# Side-chain replacements in a minibinder for L antigen family member 3

The target is L antigen family member 3, a protein of jawed vertebrates. Its site combines an exposed β-strand edge, the neighbouring loops and an adjoining helical face.

Target sequence: MAATDGERNLDTGQLEFSLDVPFPSPRDASIALRSLSPDREPRRSGISKHLALSGSTLTAKWSADEARILRVSVNSFLDHLTLVMETMEMFGLPETP

Starting binder, 93 residues: SEELRRLKEEIRRMGEELVEMIEEGEYTPAEYSELARLIVRTAEEANRAMEEAGIRPVRVSMRMPGLTKGDKEAVKEMARGIFNPLIRYVASQ

In silico complex, binder last:
């Protein structure tokens, strides 16, 4: 009696989305990570977000139950990221311990 | 600059054409995984245009399980959610 386990893989209900955002240096990526880390996802919102550094690259990964929740979180992250990048370029953000 | 303006407009056009293709198509649930692939391929095209202009690409990956017919709006929203920020990323360079 074969189960329909194959459909379970296609129909998990969890959406996954990932961005790898390059920066000119590991220091710039680290600054961006610190600016973006306070924006945690609400508890039990049906979405999780994980930020990590790999050299000069900031990686952001989401897992979400619904596309609408995912879109809102991703758009919010990218809006904030763009502001951080514009601020870093415009003012040459100083090094902060 | 004029070069950055043209690049932003090109990326905007790519995103709008992608959304129109999704809107005009009739898709079965099994075909919605192909839409995720189409979105990623279109983002790769935008990244190539960015590389030609000397801008570091932003890698995008996506996994979407098979979707019902009613999820077409969600797929269109995801497409917009990728391309509008890419345009802003280019502007910040």

Every structure and binding outcome here is computed rather than measured. Each variant makes a replacement in the working design, the best binder so far.

## G66S

What happens when a glycine in the loop after the binder's strand becomes serine?

Result: Predicted affinity decreases sharply. G66 only grazes target D11, yet the serine variant cannot be placed reliably. The contacts do not explain this; the loop may need a backbone shape that glycine adopts more easily.

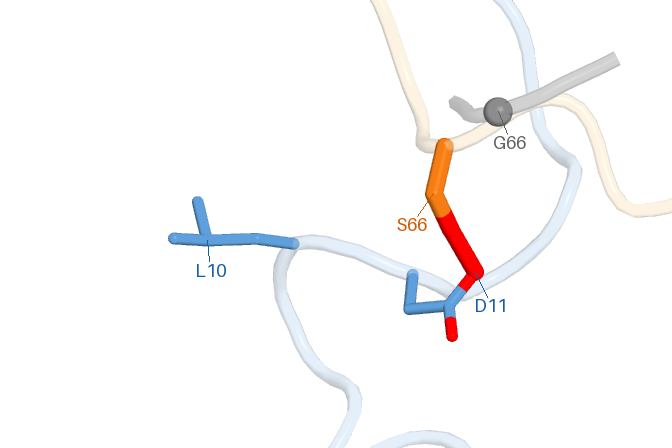
G66S near target L10 and D11, with the old residue gray, the new one orange and target residues blue. Here and below, any dashes link polar atoms that lie close in one sampled model; the description keeps to bonds found in a majority of the models.

## R59Y

How does tyrosine fare in place of arginine on the binder's strand?

Result: By the model, binding is far less likely. R59 lies against target D20, and their backbones hydrogen-bond. With tyrosine, no dependable complex emerges, perhaps because the rigid ring fits poorly beside the paired strands.

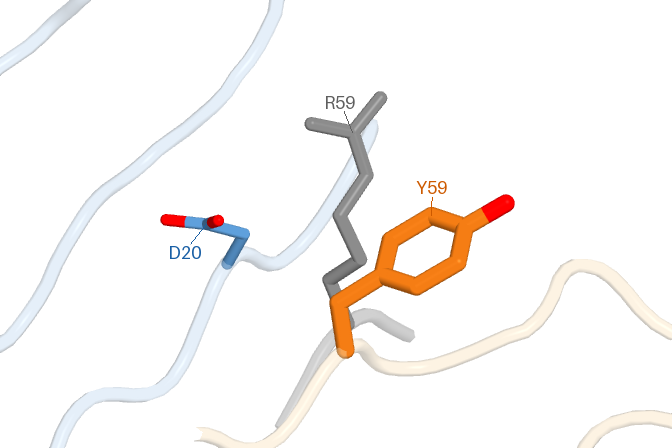
R59Y beside target D20.

## V60Q

What follows from exchanging the strand's valine for glutamine?

Result: There is a large decrease in predicted affinity. V60 rests against target F17, whereas the glutamine variant has no trustworthy binding position. A polar amide probably suits this hydrophobic surface poorly.

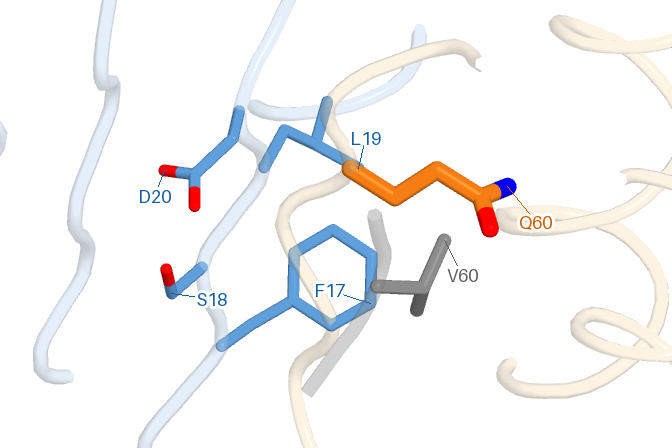
V60Q laid onto the earlier design's pose, with target F17, S18, L19 and D20.

## M62F

What if methionine farther along the strand becomes phenylalanine?

Result: The variant is much less likely to bind, by the model. M62 also meets target F17, and its replacement leaves the binder's placement uncertain. Both side chains are hydrophobic, so methionine's slender, flexible shape may be what matters. The starting binder remains the working design.

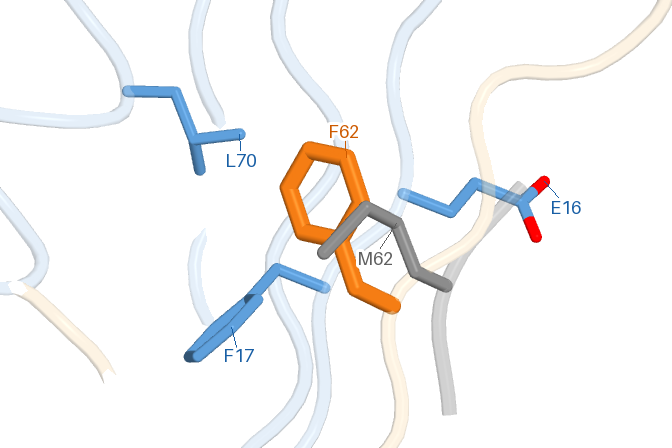
M62F with target E16, F17 and L70.

## S92L

How does the binder respond to leucine in place of serine at the end of its third helix?

Result: Predicted affinity increases greatly, and S92L is carried forward. Serine only brushes target M85 and E89, while leucine settles against target M88, plausibly burying more nonpolar surface.

The binder also shifts. Its R56 gains a hydrogen bond to the backbone of target F23, its D71 and A74 reach target A67, and its M78 leaves target F17. The benefit may therefore come partly from this new seating.

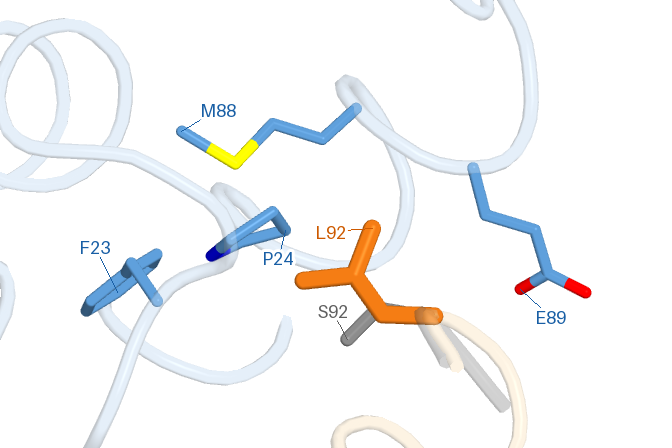
S92L with the old binder laid onto the new pose, showing target F23, P24, M88 and E89.

## P85F

What does replacing proline with phenylalanine in the same helix do?

Result: Predicted affinity increases, and P85F joins S92L in the working design. Proline touches target L78 and L81. Phenylalanine keeps these and extends to target V21 and M85, bridging the target's strand and helix. Elsewhere, binder M78 gains target F17 and V74, and binder P65 gains target D11.

The ring probably fills this hydrophobic space better. Removing proline, which cannot donate a backbone hydrogen bond, may also steady the helix.

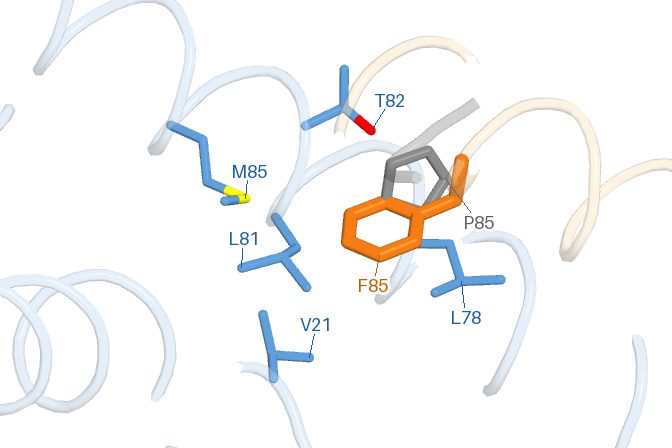
P85F among target V21, L78, L81, T82 and M85.

## R59T

What is the effect of threonine in place of the strand's R59?

Result: Predicted affinity is about the same, so arginine stays. Threonine preserves both the backbone bond and the packing with target D20, although binder P65 loses target D11. Arginine's charge appears unnecessary in this design.

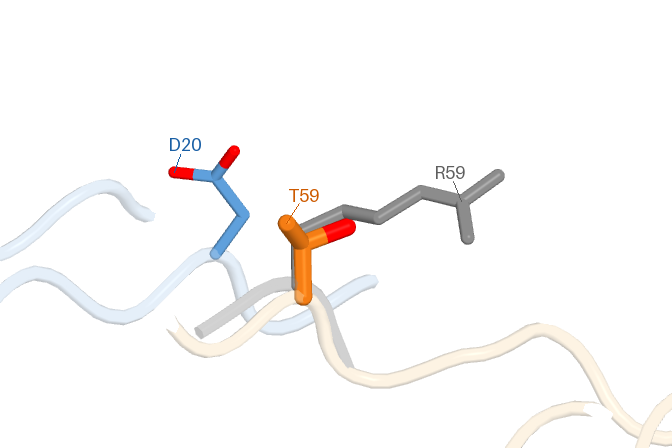
R59T beside target D20.

## D71V

How does valine compare with aspartate early in the binder's third helix?

Result: The model finds binding about equally likely, and aspartate is retained. Either residue contacts target A67. Binder L67 gains target L15, while binder M64, P65 and A74 lose target A67, D11 and R71, respectively. These changes may offset one another.

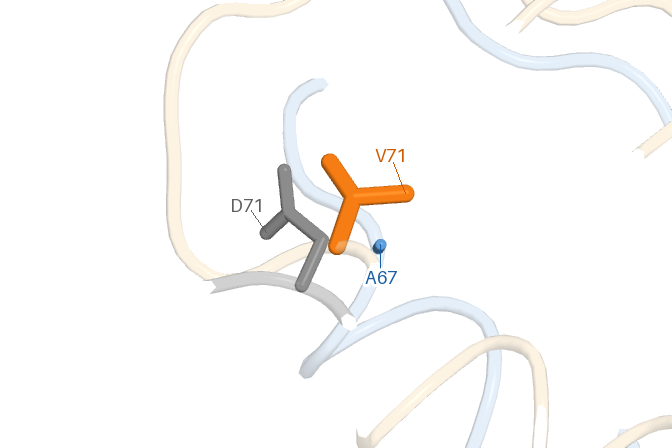
D71V next to target A67.

## V60L

What happens if the strand's valine is lengthened to leucine?

Result: Predicted affinity hardly moves, so valine remains. Leucine keeps target F17 and adds target L19, and binder A74 reaches target R68. However, binder R59, P65 and M78 lose packing against target D20, D11 and F17, respectively. Together with V60Q, this suggests that nonpolar character matters more than exact size, though the two were tested in different working designs.

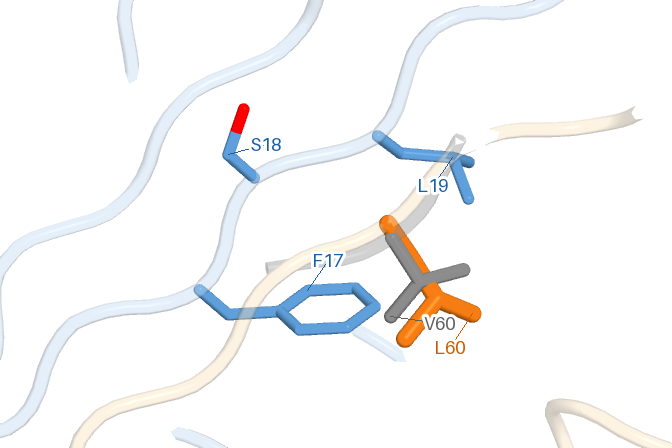
V60L with target F17, S18 and L19.

## L67M

What comes of putting methionine in place of leucine in the loop after the binder's strand?

Result: Predicted affinity is essentially unchanged, as is the working design. Leucine only skims target L15 and A67, and methionine makes no lasting contact, so there seems little at stake. Binder P65 loses target D11.

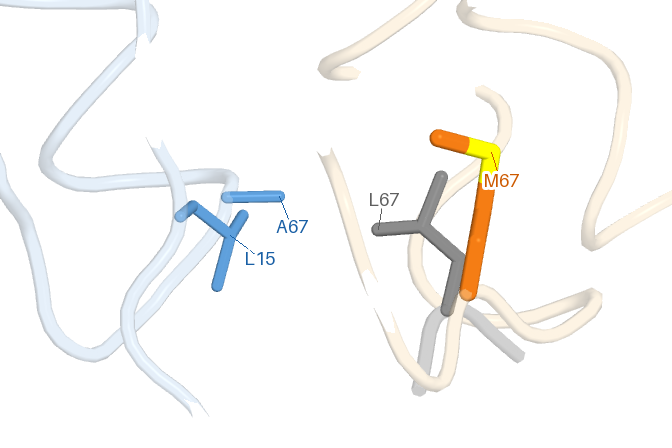
L67M near target L15 and A67.

## M78N

How does asparagine fare in place of methionine within the third helix?

Result: The variant is about as likely to bind, by the model, and is not adopted. Methionine nestles among target F17, L70, R71 and V74. The shorter, polar asparagine makes only glancing contact with target L70, R71, V74 and N75, and binder P65 loses target D11. The contacts do not explain why this costs so little.

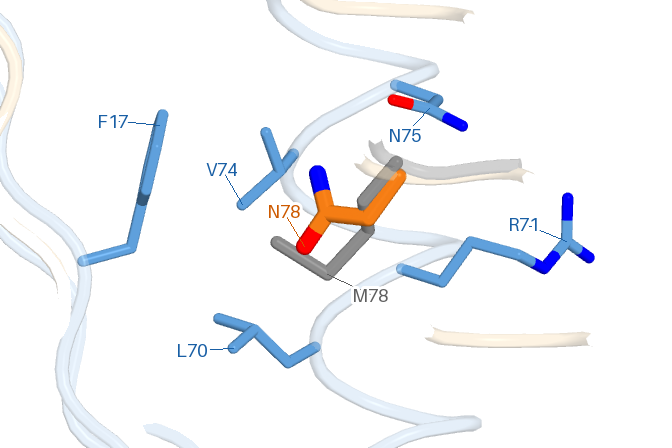
M78N with target F17, L70, R71, V74 and N75.

## S61W

What if the strand's serine becomes tryptophan?

Result: Predicted affinity holds level, and serine stays. The backbone bond to target S18 persists, and the ring lies against target E16 and S18. Binder M64 loses target A67 and binder P65 loses target D11, possibly cancelling any gain.

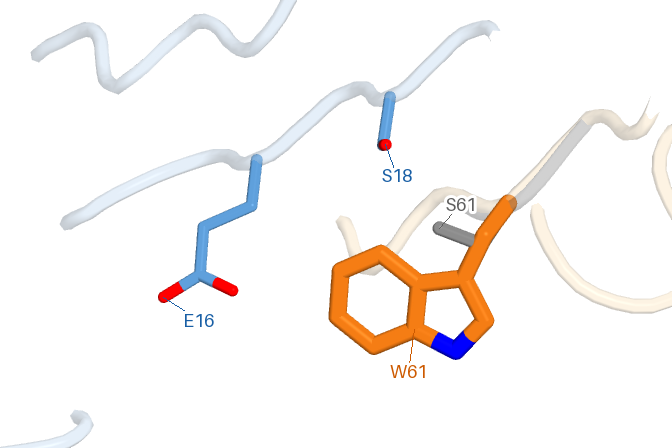
S61W beside target E16 and S18.

## A74V

What does enlarging alanine to valine in the binder's third helix do?

Result: The model shows no clear change in the likelihood of binding, so alanine is kept. Valine retains target A67 and R71 and adds R68, but binder D71 loses target A67 and binder M78 loses target F17. The extra bulk seems merely to redistribute packing.

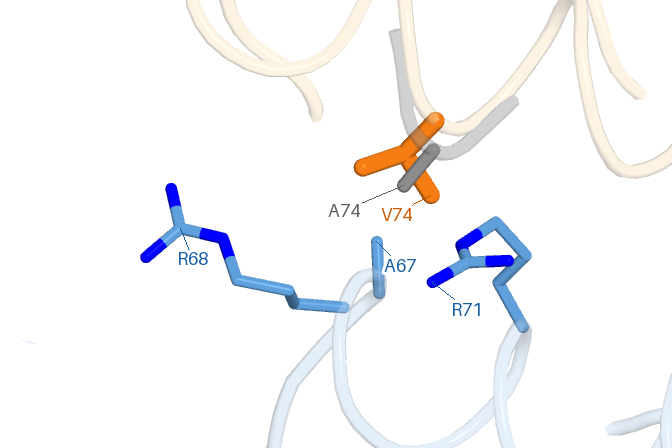
A74V with target A67, R68 and R71.

## R59S

How does serine compare with arginine at strand position 59?

Result: Predicted affinity stays much the same, and the replacement is set aside. Serine maintains the backbone bond and packing with target D20. As with threonine, backbone pairing appears sufficient. Tyrosine's different outcome could reflect its ring or the earlier working design.

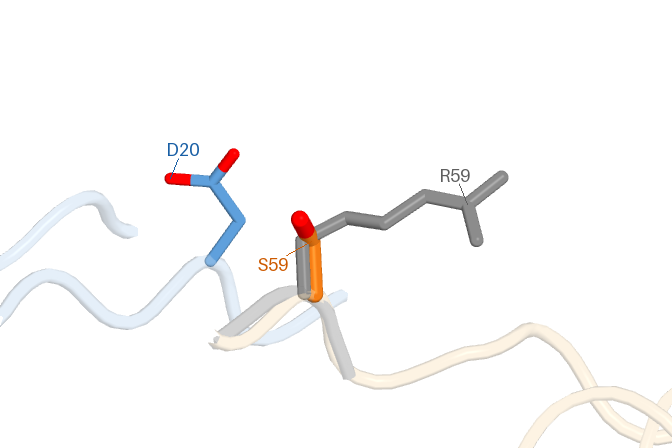
R59S beside target D20.

## L67F

What follows when the binder's loop leucine becomes phenylalanine?

Result: Binding is neither more nor less likely, by the model, and leucine remains. Its faint contacts with target L15 and A67 give way to no consistent contact. Like L67M, this suggests a peripheral position.

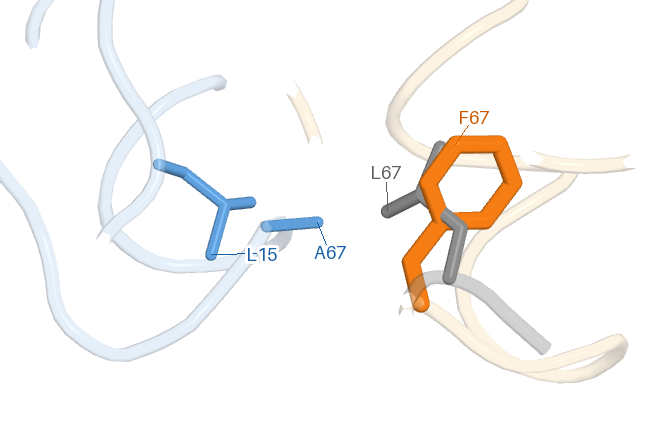
L67F near target L15 and A67.

## R37E

What is the effect of reversing a charge in the binder's second helix?

Result: Predicted affinity shows no real change, so arginine is retained. Neither residue makes sustained contact with the target, which probably explains the indifference. Binder P65 loses target D11.

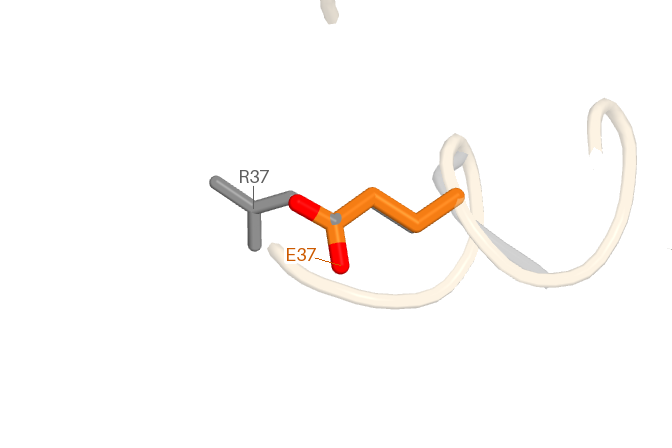
R37E, with no target residue close enough to draw.

## S61Q

How does glutamine perform in place of the strand's serine?

Result: The variant roughly matches the working design in predicted affinity and is not kept. The backbone bond to target S18 survives, binder A74 gains target R68, and binder P65 loses target D11. With tryptophan also tolerated, this position seems to work chiefly through its backbone.

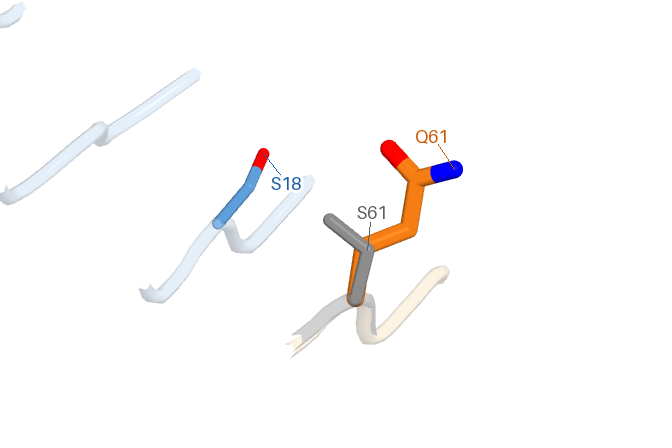
S61Q beside target S18.

## S92L+P85F

The best design overall is S92L+P85F, with a confidently modelled interface and much higher predicted affinity than the start.

Final sequence: SEELRRLKEEIRRMGEELVEMIEEGEYTPAEYSELARLIVRTAEEANRAMEEAGIRPVRVSMRMPGLTKGDKEAVKEMARGIFNFLIRYVALQ

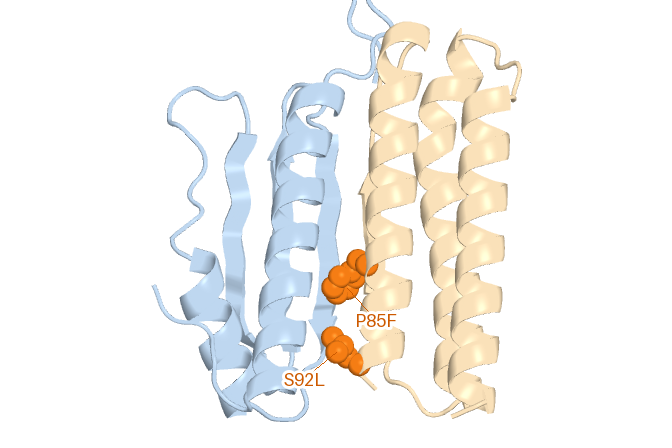
The whole final complex, with the target pale blue, the binder pale orange and the S92L+P85F side chains as orange spheres.

## What this target wants from a binder

The predictions favor a strand that pairs with the target's strand edge, joining the backbones of binder positions 59, 61 and 63 to target D20, S18 and E16. In the improved design, position 59 accepts small polar residues and position 61 accepts larger ones. Between the paired positions, target F17 favors nonpolar partners: valine or leucine at binder position 60 and flexible methionine at 62.

The predicted gains come from hydrophobic side chains late in the binder's third helix. F85 spans target V21, L78, L81 and M85, while L92 lies against target M85, E86 and E89 in the final complex. Nearby, binder R88 forms a salt bridge with target E86 and binder Y89 meets target P22 and M85, though neither is tested by replacement. Binder M78 is well packed but appears dispensable.

The predictions argue against serine for binder G66, glutamine at 60, and the aromatic replacements at 59 and 62, at least in the starting design. Extra bulk at binder positions 61, 67 and 74 brings no predicted benefit.